Substitutions in a minibinder against a DUF386 domain-containing protein from Fibrobacter sp.

Target sequence: MILDSLDAMDRYTGIHPGFLAAFEYLRSIDADAFSSGKREIIGDRLFAIASITAGVGVSAVRLEAHRKYIDIQYAVSGIDNIGWRPLSRCMGRDGDYDAQRDVMFFTDVPETWFGLAPGSCAIFFPEDAHGPLGINGNLHKIVLKVSVKW

Starting binder sequence: GFFSDAQIEKVVKGLADSPEQLKKVKKQASDAADSILLQPNAKAMQFEAVDDDGNRFIFDTRFDEATGNVDLEVTKTDPDGNVSTSEKTLVPLQ

The predicted pose of the binder on its target:
């Protein structure tokens, strides 16, 4: 996984052909004015979801992984508390892969917890099991979905 | 999307004043319903939009873990402050 400021994301544009467009989009918008909605940037290969989402508390956080999309998560206001574990060290499946939602859950405990502060991005690849919303209260966040197959 | 046009239309058709407004609100409702399926740790999400005529639409979604369905509630407030609400349970396409 990658955790860095939005300003530093040019370091990572070589990893995926959609990343330049994703980072330029985040820099170009007034994120405070994008409180909710879905915006297609490049059809279904790159889109953004902004929302106000209720936290679930640390004890209710579930590790998840995706197969079809890379997540770029950007906090607009509030600090998300995100659990992380490499997928290769997840030992307990929590149900089957949901192809419709592009999600698999795990019963494993996160190896690391970190804060996603305003102005920072977290990038989760399919190999990154992550559990966001380990907070109480609401979070204003933008999530970019970048198709693994470009 | 994850939902049929017919399902989405049933939620919003009674809220729209014109075919043009219906088309726009259907897309917004579809995006709202799809979005909670793509945010798997979220239990509820809220979206809002304002059209060119000043109507405010609020799209409230909740995911039902027991069924896999999405409850979508759409609330319209027109420029005079009149409020209309429609809610349906949406069944995702496979």
């Amino acid at each position: 996984m990658i955790l860095d400021s939005l300003d530093a994301m040019d370091r990572y544009t070589g990893i995926h052909p959609g990343f330049l467009a994703a980072f330029e989009y985040l820099r170009s918008i007034d994120a405070d004015a994008f409180s909710s909605g879905k915006r297609e940037i490049i059809g279904d290969r790159l889109f953004a979801i902004a929302s106000i989402t209720a936290g679930v508390g640390v004890s209710a956080v579930r590790l998840e992984a995706h197969r079809k999309y890379i997540d770029i998560q950007y906090a607009v206001s509030g600090i998300d508390n995100i659990g992380w574990r490499p997928l290769s060290r997840c030992m307990g499946r929590d149900g089957d892969y949901d192809a419709q939602r592009d999600v698999m859950f795990f019963t494993d405990v996160p190896e690391t917890w970190f804060g996603l502060a305003p102005g920072s991005c977290a990038i989760f690849f399919p190999e990154d099991a992550h559990g966001p919303l380990g907070i109480n209260g609401n979070l204003h966040k933008i999530v970019l979905k970048v198709s693994v197959k470009w | 999307g994850f939902f049929s046009d017919a399902q989405i239309e049933k939620v919003v058709k009674g809220l729209a004043d014109s075919p043009e407004q219906l088309k726009k609100v259907k897309k917004q409702a579809s995006d709202a319903a799809d979005s909670i399926l793509l945010q798997p740790n979220a239990k509820a999400m809220q979206f809002e939009a304002v059209d060119d005529d000043g109507n405010r639409f609020i799209f409230d979604t909740r995911f039902d873990e027991a069924t896999g369905n999405v409850d979508l509630e759409v609330t319209k407030t027109d420029p005079d402050g009149n409020v209309s609400t429609s809610e349906k349970t949406l069944v995702p396409l496979q």

All structures and binding changes described here are a computational model's predictions, not experimental observations.

1. The mutant L38Q+P40G greatly improved the modelled interface and became the working design. At binder position 38, in helix 2, glutamine kept leucine's contact with target Phe47, gave up Ile49 and formed a backbone hydrogen bond to Lys145. In the following loop, Pro40 had packed against target Glu64, Val103 and Phe105, whereas glycine made a backbone hydrogen bond to Glu64. Binder Asn41 gained one to Glu64 as well, and binder Ala44 paired its backbone with target Ala54. Glycine's flexibility may have let the loop and adjoining strand settle, although neither substitution was tested alone.

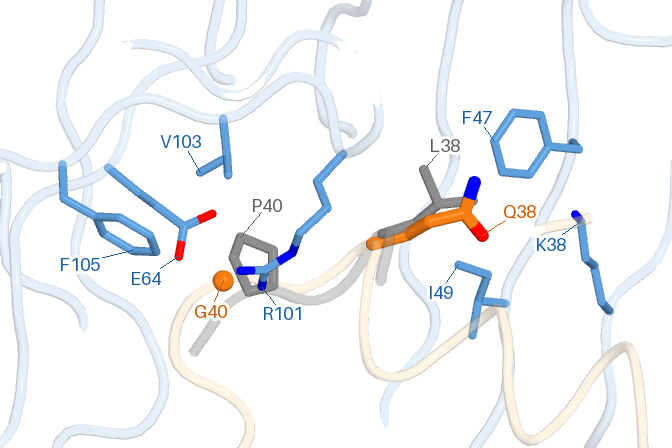
L38Q+P40G near target Phe47, Ile49, Glu64 and Phe105, with old side chains gray, new ones orange and target residues blue. These views use one predicted model apiece and draw its polar contacts as dashes; some don't hold up in repeat predictions, and the text doesn't count them.

2. With D31E+L37F+Q38H+Q39E, predicted affinity fell sharply, and the mutant was discarded. In the working design, Asp31, Leu37 and Gln38 of helix 2 had touched target Lys38, Arg101 and Phe47, respectively, while loop residue Gln39 lay against target Val143. A charge beside that nonpolar valine could have been costly, but the mutant could not be placed reliably on the target, so the cause remained open.

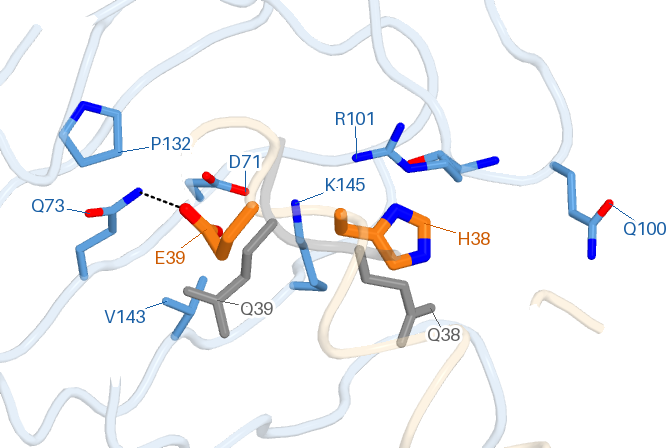
Q39E and Q38H, shown with target Arg101, Val143 and Lys145.

3. L37W+F47W was predicted to be strongly deleterious and was not kept. Binder Trp37 retained the contacts with target Arg101 and also reached Gln100, but binder Phe2 lost its packing on both. In strand 1, binder Trp47 still touched target Ser36 and Gly37, but exchanged Ile49 and Ser51 for Lys38, which lost its contact with binder Asp31. The bulky indole rings appeared to displace existing interactions.

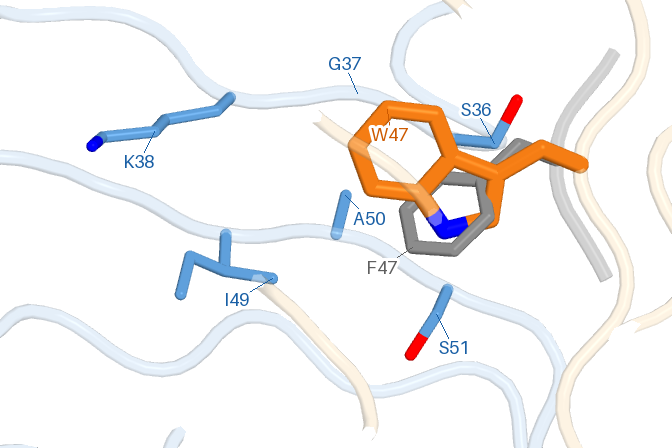
F47W beside target Ser36, Gly37, Lys38, Ile49 and Ser51.

4. The modelled interface deteriorated greatly with S35N+Q39F+A44D+Q46R, leaving the working design unchanged. Binder Asn35, in helix 2, still touched target Ile49, and Phe39 now reached it too. In strand 1, Arg46 preserved the backbone pairing with target Ile52, but Asp44 lost the pairing with Ala54. Binder Gln38 and Met45 also lost contacts. A loosened strand edge may have outweighed the added aromatic packing.

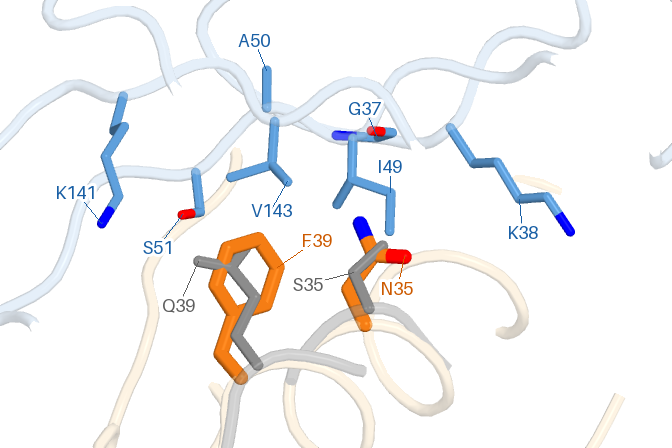
Q39F and S35N near target Ile49, Lys141 and Val143.

5. Predicted affinity rose with V25A+Q39M+I58V+S84R, which became the working design. Binder positions 25, 58 and 84, in helix 2 and strands 2 and 4, had no persistent target contact before or after. Met39 packed on both target Ile49 and Val143, where glutamine had reached only the valine, and binder Gln38 gained a hydrogen bond to target Lys38. A flexible, nonpolar side chain plausibly suited this hydrophobic patch, though indirect effects of the other substitutions could not be excluded.

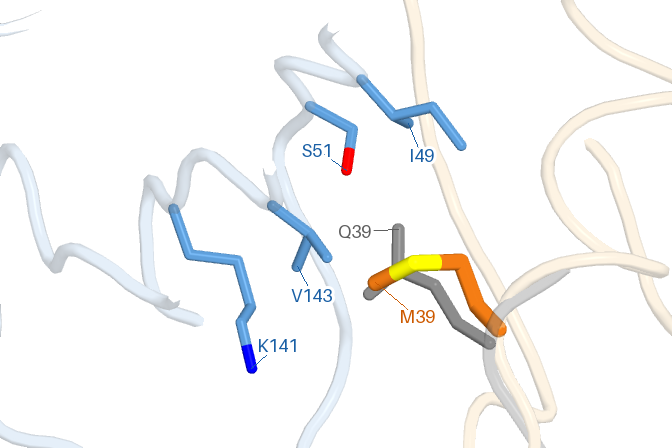
Q39M with target Ile49, Ser51, Lys141 and Val143.

6. L37M+M39I was predicted to be neutral and was not carried forward. Binder Met37 reproduced leucine's packing and backbone hydrogen bond with target Arg101, and Ile39 covered target Ile49 and Val143 as methionine had. Although binder Glu48 lost contact with target Phe34, both sites seemed to tolerate an exchange between nonpolar residues of similar size.

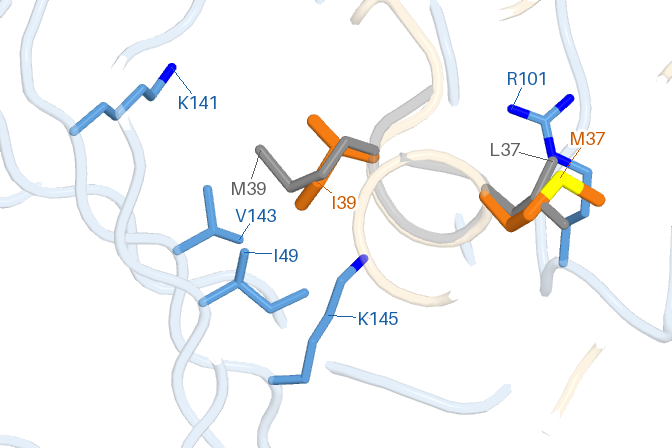
M39I and L37M alongside target Ile49, Arg101 and Val143.

7. F2Y+D31E lowered predicted affinity and was set aside. In the binder's N-terminal loop, Phe2 had packed on target Gln100 and Arg101. Tyrosine kept Gln100 and hydrogen-bonded to its backbone, but left Arg101. Glu31 touched target Lys38 just as aspartate had, while binder Glu48 lost target Phe34. The new hydrogen bond, and another from the backbone of binder Leu93 to Gln100, apparently did not repay the lost packing.

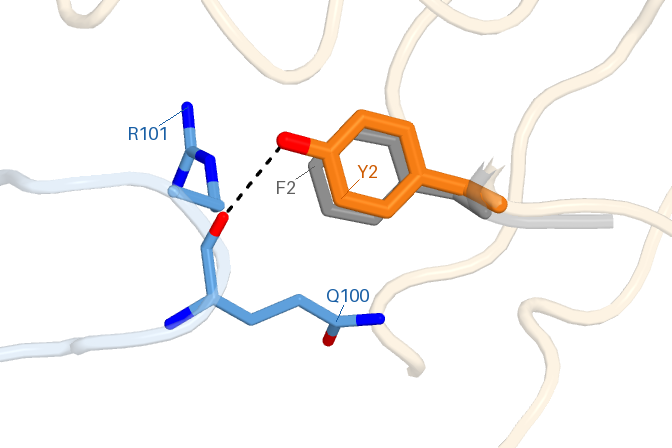
F2Y next to target Gln100 and Arg101.

8. For F2N+N41D+F63Q+L93Q, predicted affinity fell steeply, and the working design stood. Binder Phe63, in strand 2, and Leu93, near the C terminus, had only grazed the target, but Phe2 had packed on Gln100 and Arg101. Loop residue Asn41 had hydrogen-bonded to target Glu64 and the backbone of Arg62. Aspartate lacks asparagine's side-chain donor and could repel Glu64, but no trustworthy bound structure emerged to test that explanation.

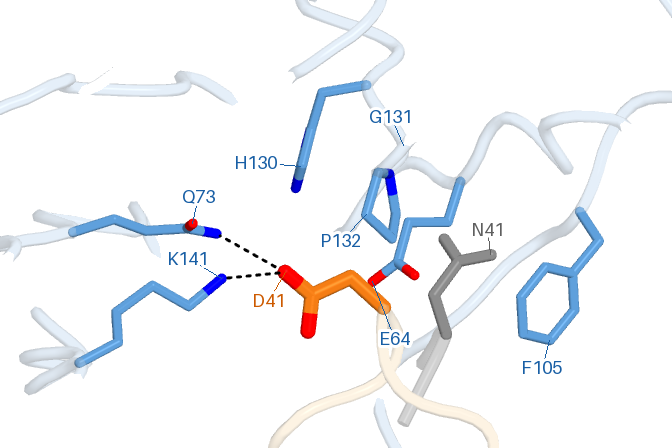
N41D among target Glu64, His130, Gly131 and Pro132.

9. G40E+A42E caused a large deterioration of the modelled interface and was rejected. Both binder loop positions had previously made only light contact. Glu40 formed a salt bridge with target Lys145 but sat close to the like charge of Glu64, while Glu42 hydrogen-bonded to target Ser51 and packed on Thr53. Binder Asn41 lost a hydrogen bond to Glu64, and Ala44 lost its pairing with target Ala54. The larger, charged side chains probably disturbed the loop's fit.

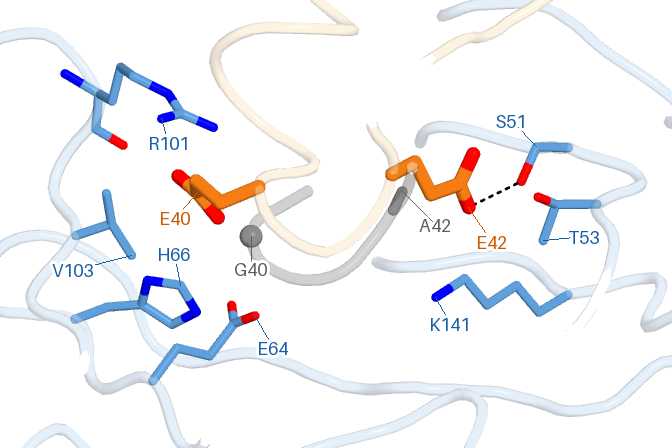
G40E+A42E near target Ser51, Thr53, Glu64 and His66.

10. The mutant L37Q+K43Q was predicted to be highly deleterious and was dropped. Binder Leu37 had packed on target Arg101, and loop residue Lys43 had rested on target Val56, close to the positive charge of Arg62. Removing that repulsion might have been expected to help, but glutamine also offers less hydrocarbon surface at both sites. The mutant's placement was too uncertain for contacts to explain the result.

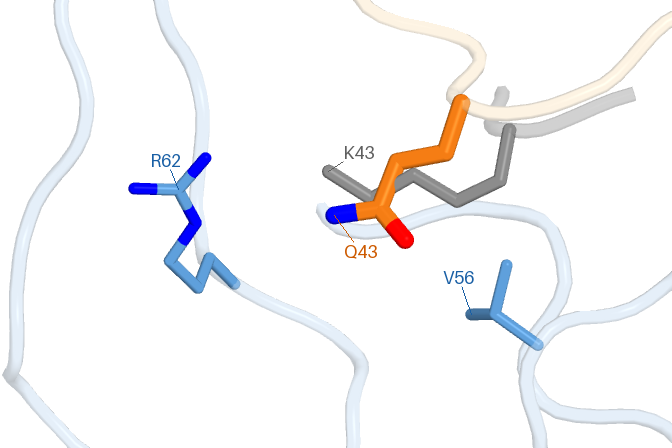
K43Q beside target Val56 and Arg62, with the mutant superimposed on the earlier design's pose.

11. Q38L+F47M improved the modelled interface and became the working design. The restored binder Leu38 gave up glutamine's hydrogen bonds to target Lys38 and Lys145 and packed on target Phe47 and Ile49. Binder Met47 kept phenylalanine's contacts with target Gly37 and Ser51 but released Ile49. The slimmer methionine may have complemented leucine's return to that hydrophobic surface. Gln38 was thus dispensable here, hinting that P40G had mattered more in the first mutant.

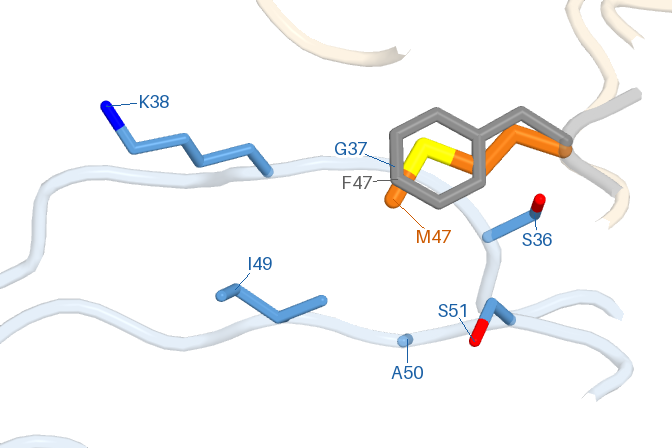
F47M against target Gly37, Ile49 and Ser51.

12. Predicted affinity dropped greatly with F2A+M39E+G40T+F63R, which was not retained. Binder Ala2 lost the packing on target Gln100 and Arg101, and Arg63 brought a positive charge near that arginine. Glu39 formed a salt bridge with target Lys141 but abandoned Ile49 and Val143. Thr40 added packing and a hydrogen bond to target Glu64, while binder Asn41 lost its backbone bond to that residue. The new polar interactions seemed insufficient to offset these costs.

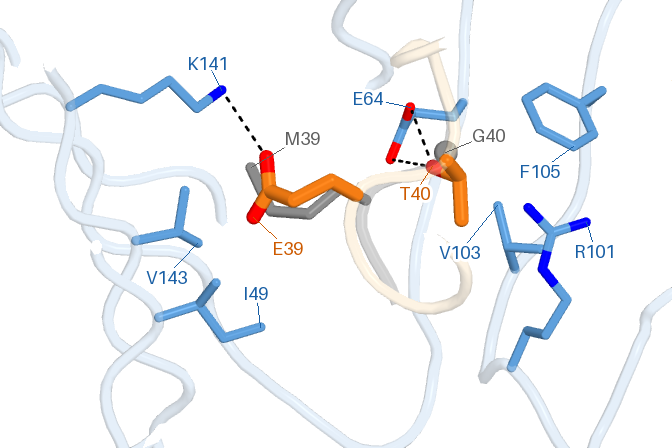
M39E+G40T with target Ile49, Glu64, Phe105, Lys141 and Val143.

13. M39V+M47Q left predicted affinity essentially unchanged, so the working design stayed. The shorter binder Val39 kept target Ile49 but no longer reached Lys141 or Val143. Binder Gln47 preserved the packing on target Gly37 and Ser51 and added a hydrogen bond to the backbone of Ala50. Binder Leu38 and Met45 gained contacts while Ser35 lost its hold on Ile49, so gains and losses may have balanced.

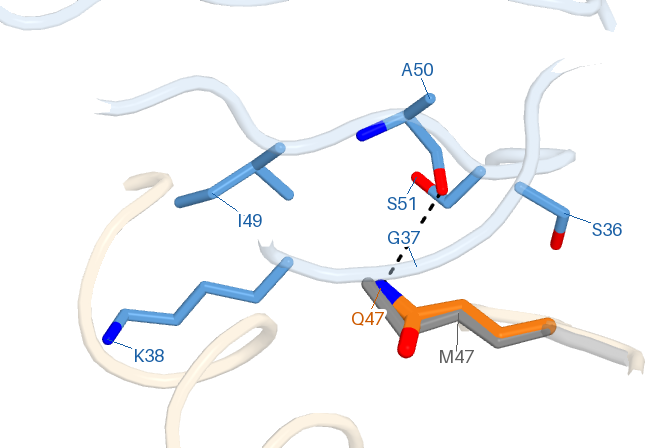
M47Q near target Gly37, Ala50 and Ser51.

14. F2E+L37V+E48W+F63Y was predicted to be deleterious and was not adopted. Binder Glu2 hydrogen-bonded to target Gln100 in place of phenylalanine's packing, while Val37 and Tyr63 packed on target Arg101. In strand 1, Trp48 kept the backbone bond to target Ser36 and traded Phe34 for packing on Ser36, Ile52 and His140. Binder Met39 lost target Ile49 and Lys141. The losses at positions 2 and 39 may have outweighed the new aromatic contacts.

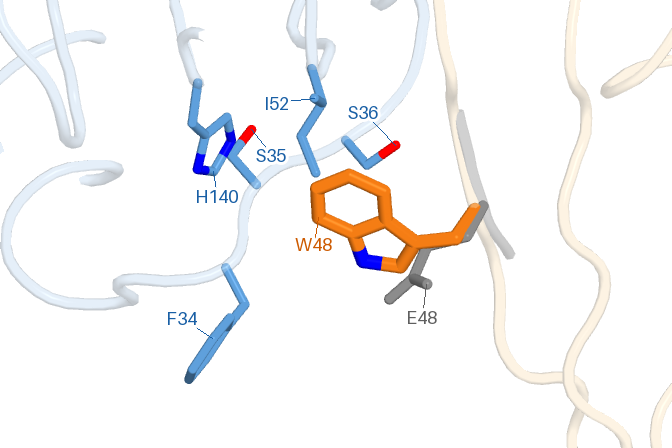
E48W beside target Phe34, Ser36, Ile52 and His140.

15. The modelled interface held steady with Q28H+A44V, and the mutant was not kept. Binder position 28, in helix 2, made no lasting target contact with either side chain. Val44 preserved the backbone pairing with target Ala54 and added packing on it, suggesting that the pairing mattered more than extra bulk.

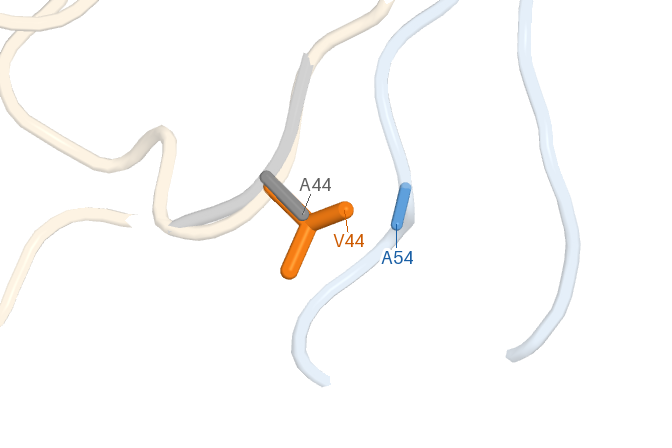
A44V next to target Ala54.

The best design overall was mutant 11, which carried V25A+Q39M+P40G+F47M+I58V+S84R relative to the start. Its predicted affinity was far higher, and its interface was modelled with confidence.

Final binder sequence: GFFSDAQIEKVVKGLADSPEQLKKAKKQASDAADSILLMGNAKAMQMEAVDDDGNRFVFDTRFDEATGNVDLEVTKTDPDGNVRTSEKTLVPLQ

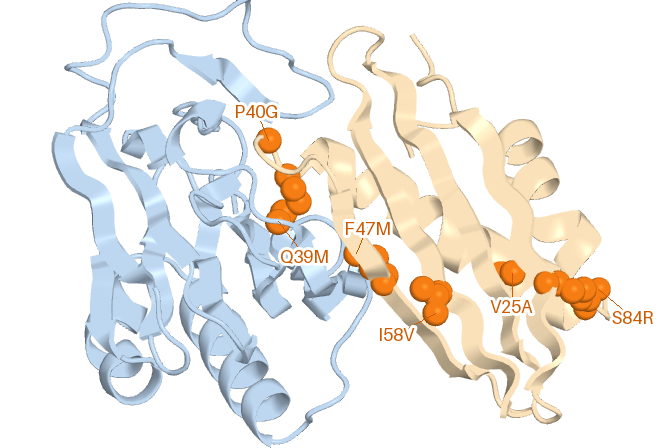
The final complex, with the target pale blue, the binder pale orange and side chains that differ from the start as orange spheres.

The predictions favor a binder that pairs the backbone of positions 44 and 46 with target Ala54 and Ile52, with alanine or valine at 44. They favor glycine at 40 and asparagine at 41, which hydrogen-bonds to target Glu64 and the backbone of Arg62. The target's hydrophobic patch of Phe47, Ile49 and Val143 was best served by leucine at 38 and methionine or a similar aliphatic residue at 39. Position 47, over target Gly37 and Ser51, suited a slender methionine or glutamine. Near target Gln100 and Arg101, the predictions favor phenylalanine at 2 and leucine or methionine at 37.

Because substitutions were always combined, the cautions are inferences. The predictions argue against acidic residues at binder positions 39 to 42 and 44, large aromatics at 37, tryptophan at 47 and replacement of Phe2. Above all, they disfavor gaining a salt bridge or hydrogen bond at the expense of nonpolar packing or strand pairing.